The target was a thioredoxin-like fold domain-containing protein from a Sphingomonadales bacterium.

Target sequence: MPIESPKQKLYIELITGSSCPACVTIKERLKTIIDELNPEQINFQEIDVLEEIDYAVELGVINTPAIVLNGKLAFSAVPSLKKLRNTLQDYLK

Starting nanobody, numbered sequentially: QVQLVESGGGLVQAGGSLRLSCAVSGRSVSYLTVGWFRQAPGKEREFVAGIVLKLGSSYVADSAKGRFTISRDNAKNSVYLQMDSLKPEDTALYYCAAGYGLIDPSGIRAEDMKYWGQGTQVTVSS

All structures and binding changes here were predicted by computation, not observed in experiments.

## Variant 1

Relative to the starting binder, Val52Ile with Leu102Phe greatly strengthened the predicted association. The start had no reliable pose. Now Ile52 in CDR2 rested against target Tyr11, while Phe102 in CDR3 lay against target Tyr11, Glu13 and Gln45 and hydrogen-bonded to Glu13 through its backbone. Larger hydrophobic side chains plausibly covered this strand surface better, though neither was tested alone. This became the reference.

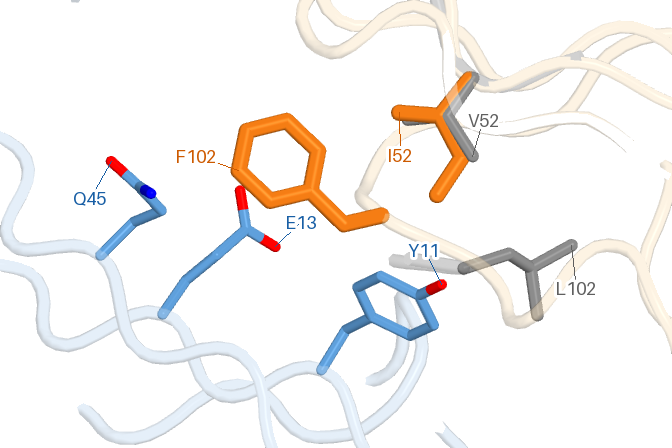
Leu102Phe and Val52Ile near target Tyr11, Glu13 and Gln45, with the old binder overlaid on the new pose (old side chains gray, new orange, target blue). These views use one predicted model apiece and draw its polar contacts as dashes; only those that persist from model to model count as bonds in the text.

## Variant 2

For this binder, Ser28Asn with Leu55Trp badly hindered predicted binding. Ser28 in CDR1 had grazed target Asp54 and Tyr55, and binder Leu55 in CDR2 had leaned on target Tyr11. No dependable pose remained. Tryptophan may have been too bulky, but Asn28 could also have contributed.

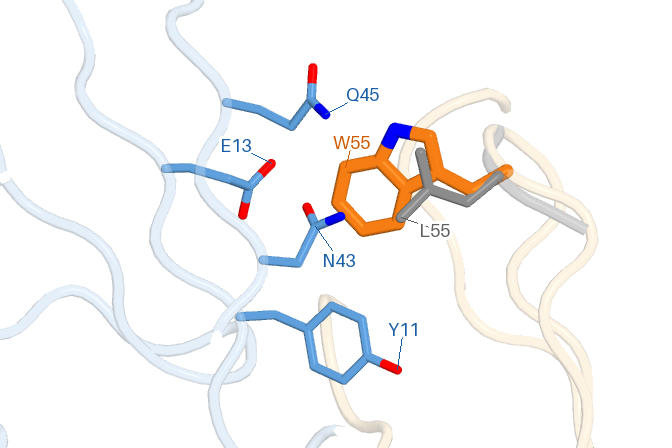
Leu55Trp overlaid on the earlier pose, near target Tyr11, Glu13, Asn43 and Gln45.

## Variant 3

As I read the prediction, Gly101Asp with Asp104Asn was a large loss for binding. In CDR3, Gly101 had made a backbone hydrogen bond to target Tyr55, and Asp104 had sat against target Lys9 and Tyr11. The model could no longer place the binder confidently. A new carboxylate near target Glu13 might have been repelled.

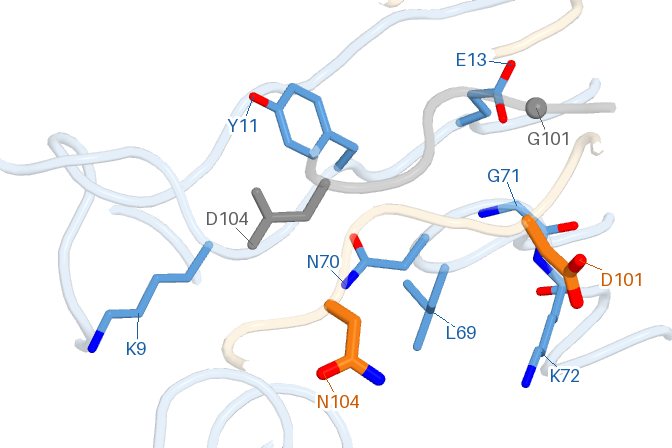
Gly101Asp and Asp104Asn overlaid on the earlier pose, near target Lys9, Tyr11, Glu13 and Gly71.

## Variant 4

Next came Ile52Val with Leu55Phe, and predicted binding worsened sharply. Both binder residues had touched target Tyr11, and the pose now became uncertain. Shortening one side chain while enlarging the other may have spoiled their joint fit around that ring.

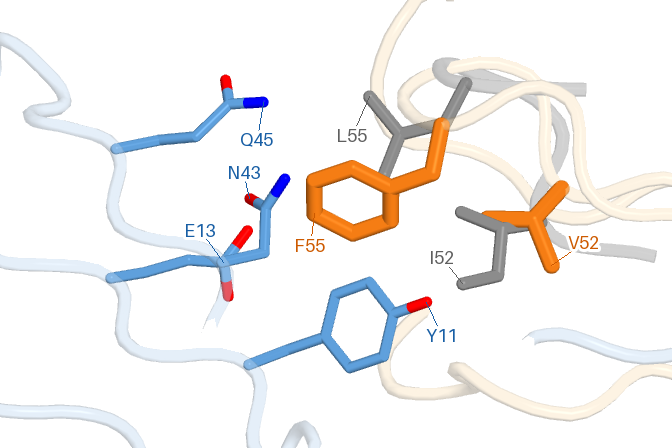
Leu55Phe and Ile52Val near target Tyr11, Glu13, Asn43 and Gln45.

## Variant 5

The binder was changed by Asp104Asn alone, and severe predicted impairment followed. The contacts with target Lys9 and Tyr11 gave way to an unreliable pose. Asparagine is nearly the same size but neutral, so the charge or hydrogen-bonding pattern of aspartate probably mattered. This mutation could have accounted for variant 3 by itself.

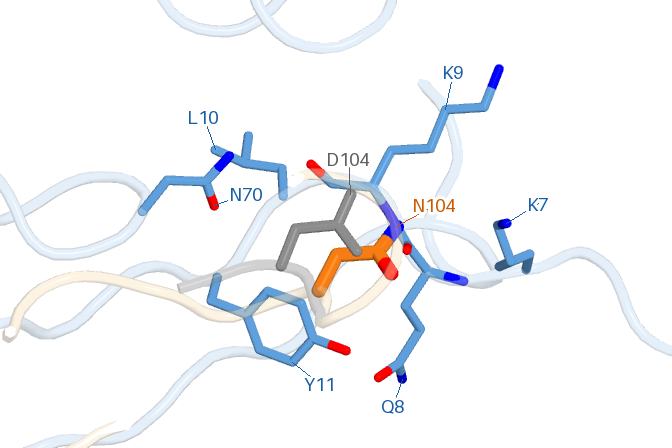
Asp104Asn overlaid on the earlier pose, near target Gln8, Lys9, Tyr11 and Asn70.

## Variant 6

Relative to the reference, Ile103Leu with Asp104Glu made the predicted interaction much weaker, leaving no credible pose. Ile103 in CDR3 had only brushed target Tyr11, Asn70 and Gly71. Glutamate kept the charge at binder position 104 but carried it farther out, so reach may matter too, unless Leu103 was responsible.

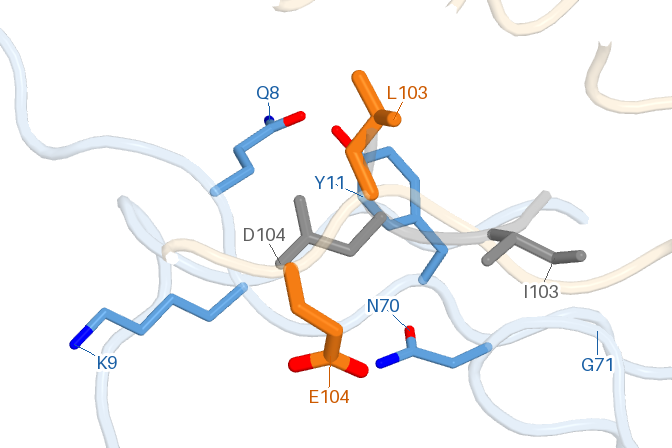
Asp104Glu and Ile103Leu overlaid on the earlier pose, near target Lys9, Tyr11, Asn70 and Gly71.

## Variant 7

Against the reference, Tyr31Leu with Phe102Gly greatly weakened the modelled association. Tyr31 in CDR1 had nestled against target Ile47, Glu52 and Tyr55, with a hydrogen bond to Glu52. Leucine cannot make that side-chain bond, and glycine left nothing to replace Phe102 over the target strands. With both rings gone, no convincing pose emerged.

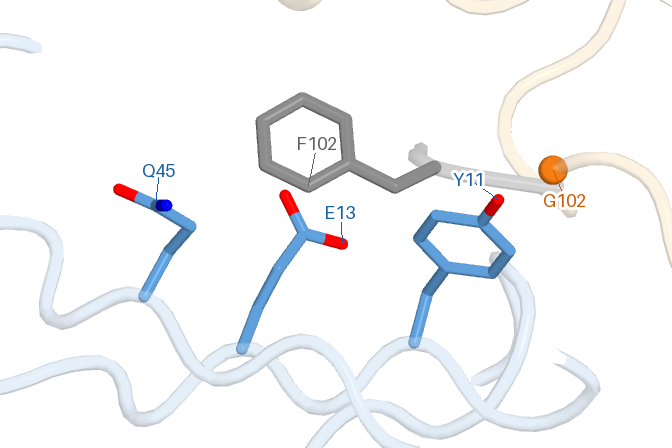
Phe102Gly overlaid on the earlier pose, near target Tyr11, Glu13 and Gln45.

## Variant 8

For this binder, Arg27His with Ala110Pro helped predicted binding. Arg27 in CDR1 had lacked a stable contact, whereas His27 settled against Glu58 on the target helix. Position 110 in CDR3 made no lasting contact either way, though proline may have stiffened the loop. Binder Ser57 also gained contact with target Tyr11, and Phe102 formed a backbone-to-backbone hydrogen bond with target Gly71. Both mutations entered the reference, their separate effects unknown.

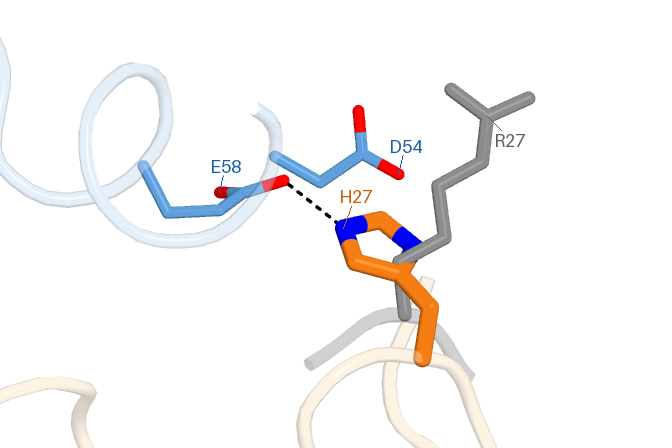
Arg27His near target Asp54 and Glu58.

## Variant 9

The way I see it, Gly99Leu was a predicted gain for binding. Neither residue at this CDR3 position touched the target consistently, so direct contacts did not explain it. Binder Arg109 was no longer close to the like-charged target Lys72, suggesting a loop adjustment that eased repulsion. Leu99 was carried forward.

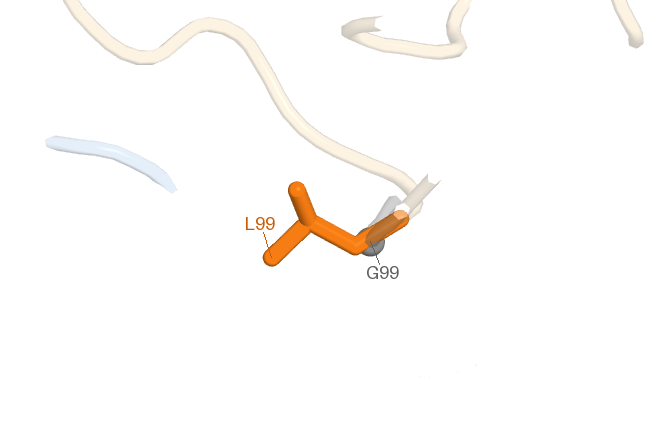
Gly99Leu, with no target residue close enough to draw.

## Variant 10

Next were Ile52Arg and Gly101Phe, with which computed binding worsened greatly. Ile52 had rested on target Tyr11, and Gly101 had skimmed target Glu13, Tyr55, Leu59 and Gly71. The pose became unreliable. Either a charge at a hydrophobic contact or a ring in the glycine's tight space could explain that.

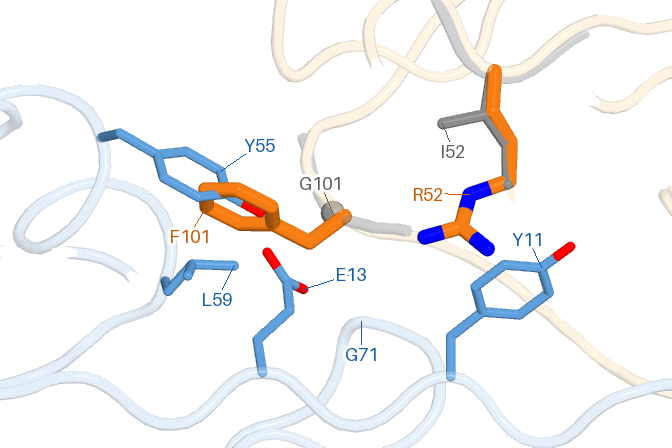
Gly101Phe and Ile52Arg overlaid on the earlier pose, near target Tyr11, Glu13, Tyr55, Leu59 and Gly71.

## Variant 11

The binder received Ser28Tyr and Leu55Ala, and heavy predicted impairment followed, with no trustworthy pose. In the reference, Ser28 lay against target Tyr55, and binder Leu55 against target Tyr11 and Gln45. Tyrosine may have crowded the first site, or alanine left the second underfilled.

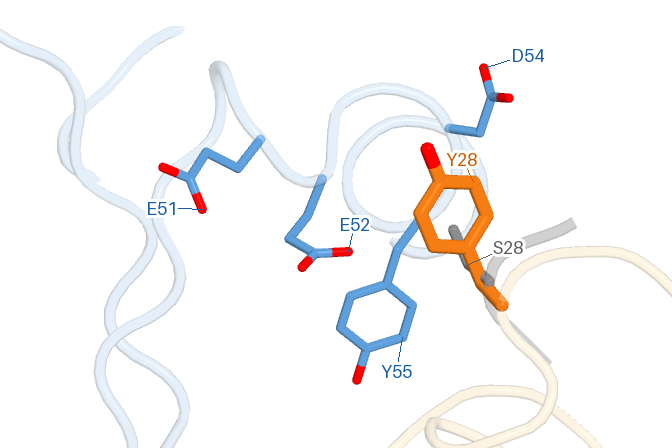
Ser28Tyr near target Glu51, Glu52, Asp54 and Tyr55.

## Variant 12

Relative to the reference, Tyr100Arg made the predicted interaction far weaker. Like the tyrosine, this CDR3 arginine contacted target Tyr55 and Glu58, and it added a salt bridge to Glu58. Meanwhile, binder Ser28 traded its contact with target Tyr55 for a hydrogen bond to Glu52, and Phe102 lost its bond to target Gly71. The ring's shape apparently mattered more than charge pairing.

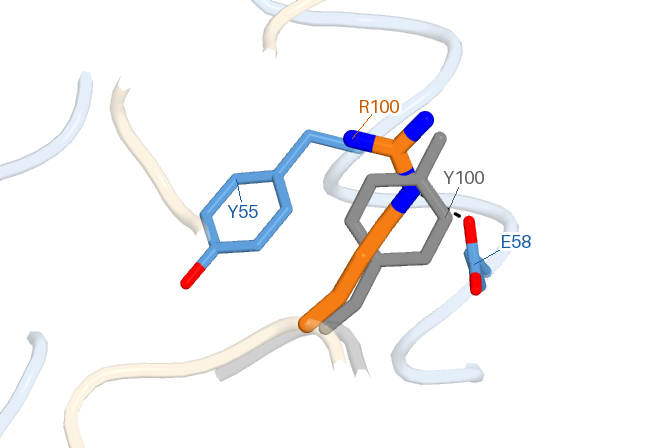
Tyr100Arg near target Tyr55 and Glu58.

## Variant 13

Compared with the reference, Leu55Met with Tyr115Phe weakened the predicted association. Met55 kept the contacts with target Tyr11 and Gln45 and also reached Asn43. However, CDR3 position 115 lost its faint touch on target Glu58, and binder Tyr31 came off target Ile47. Methionine's flexibility or the missing hydroxyl may have been the cost.

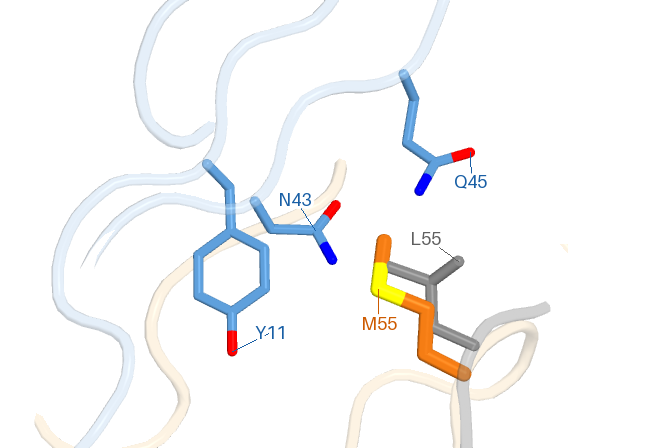
Leu55Met near target Tyr11, Asn43 and Gln45.

## Variant 14

For this binder, Phe102Met was about neutral for predicted binding, and the reference kept Phe102. Methionine preserved the contacts with target Tyr11, Glu13 and Gln45 and the backbone bond to Glu13, but not the bond to Gly71. That suggested the Gly71 bond was dispensable and hydrophobic bulk mattered more than aromaticity.

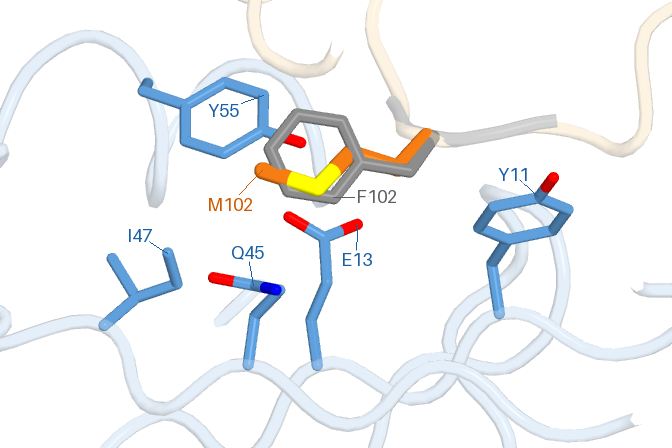
Phe102Met near target Tyr11, Glu13, Gln45, Ile47 and Tyr55.

## Variant 15

By my reading, Tyr31Arg with Phe102Tyr was a major predicted loss for binding. Arg31 formed a salt bridge with target Glu52 and still touched Tyr55, but gave up Ile47. Tyr102 retained all of phenylalanine's contacts. Binder Lys114 gained a salt bridge to target Glu58, while binder Ser28 and Leu55 lost target Tyr55 and Gln45, respectively. The new charge pairs seemingly could not offset poorer packing or an ill-suited hydroxyl at position 102.

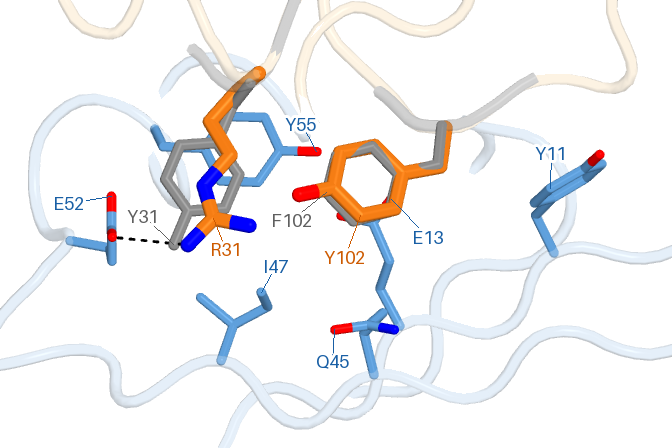
Phe102Tyr and Tyr31Arg near target Tyr11, Glu13, Gln45, Ile47, Glu52 and Tyr55.

## Variant 16

Then came Tyr100Ala with Phe102Tyr, and predicted binding worsened considerably. Ala100 touched target Glu58 but no longer Tyr55. Tyr102 kept the strand contacts without the bond to target Gly71, and binder Leu55 lost target Gln45. Target Glu58 gained a salt bridge from binder Lys114 and a hydrogen bond from Tyr115. Losing the ring at position 100 probably hurt, as in variant 12, though Tyr102 may have contributed.

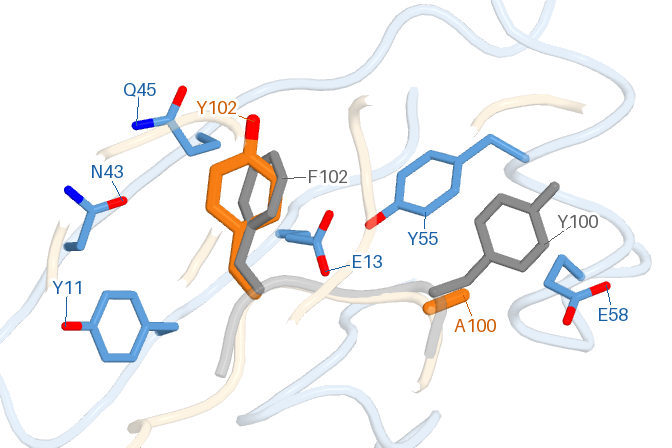
Phe102Tyr and Tyr100Ala near target Tyr11, Glu13, Gln45, Tyr55 and Glu58.

## Variant 17

The binder was changed by Leu55Gln and Gly101Lys, and a steep predicted decline followed, without a dependable pose. Glutamine put a polar amide where leucine had covered target Tyr11 and Gln45. Lysine added a long chain where glycine had fitted between target Glu13, Tyr55, Leu59 and Gly71. Either could have disrupted the fit.

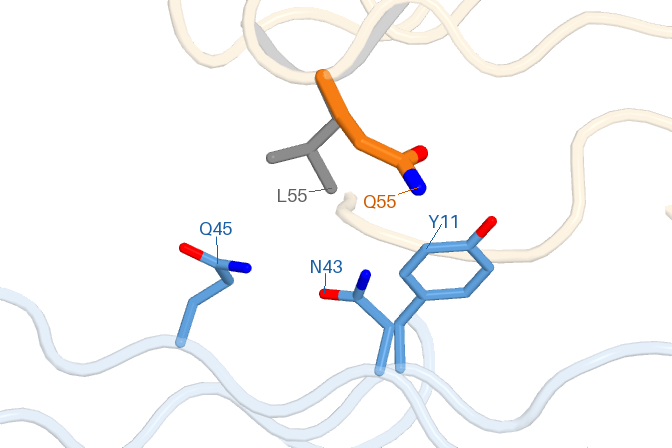
Leu55Gln overlaid on the earlier pose, near target Tyr11, Asn43 and Gln45.

## The final design

Variant 9 was the best overall, carrying Arg27His, Val52Ile, Gly99Leu, Leu102Phe and Ala110Pro. It had a confidently modelled interface and far better predicted binding than the start.

Final sequence: QVQLVESGGGLVQAGGSLRLSCAVSGHSVSYLTVGWFRQAPGKEREFVAGIILKLGSSYVADSAKGRFTISRDNAKNSVYLQMDSLKPEDTALYYCAALYGFIDPSGIRPEDMKYWGQGTQVTVSS

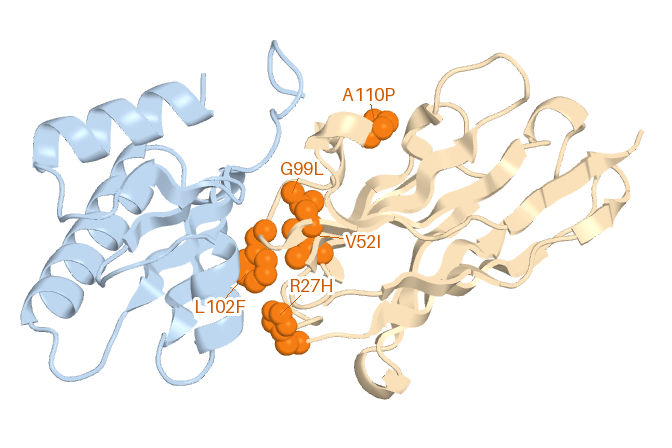
The final complex, with the target pale blue, the binder pale orange and side chains that differ from the start as orange spheres.

On the target strands around Tyr11, Glu13 and Gln45, the predictions favored hydrophobic cover from binder Ile52, Leu55 and either phenylalanine or methionine at 102. Beside these, binder Ile103 met target Asn70 and Gly71. Position 104 favored aspartate, which in the final model touched target Gln8 and Tyr11 and hydrogen-bonded to the Lys9 backbone.

Around target Ile47, Glu52, Tyr55 and Glu58, the predictions favored tyrosines at binder positions 31 and 100, a small Ser28, and His27, which ultimately touched target Asp54 and hydrogen-bonded to Glu58. Leu99 helped without a steady contact of its own.

The predictions argued against neutralizing Asp104 or trading the Tyr100 ring for a salt bridge. They also disfavored replacing Tyr31, Leu55 or Gly101 and adding a hydroxyl to Phe102, although those changes were only tested alongside other mutations.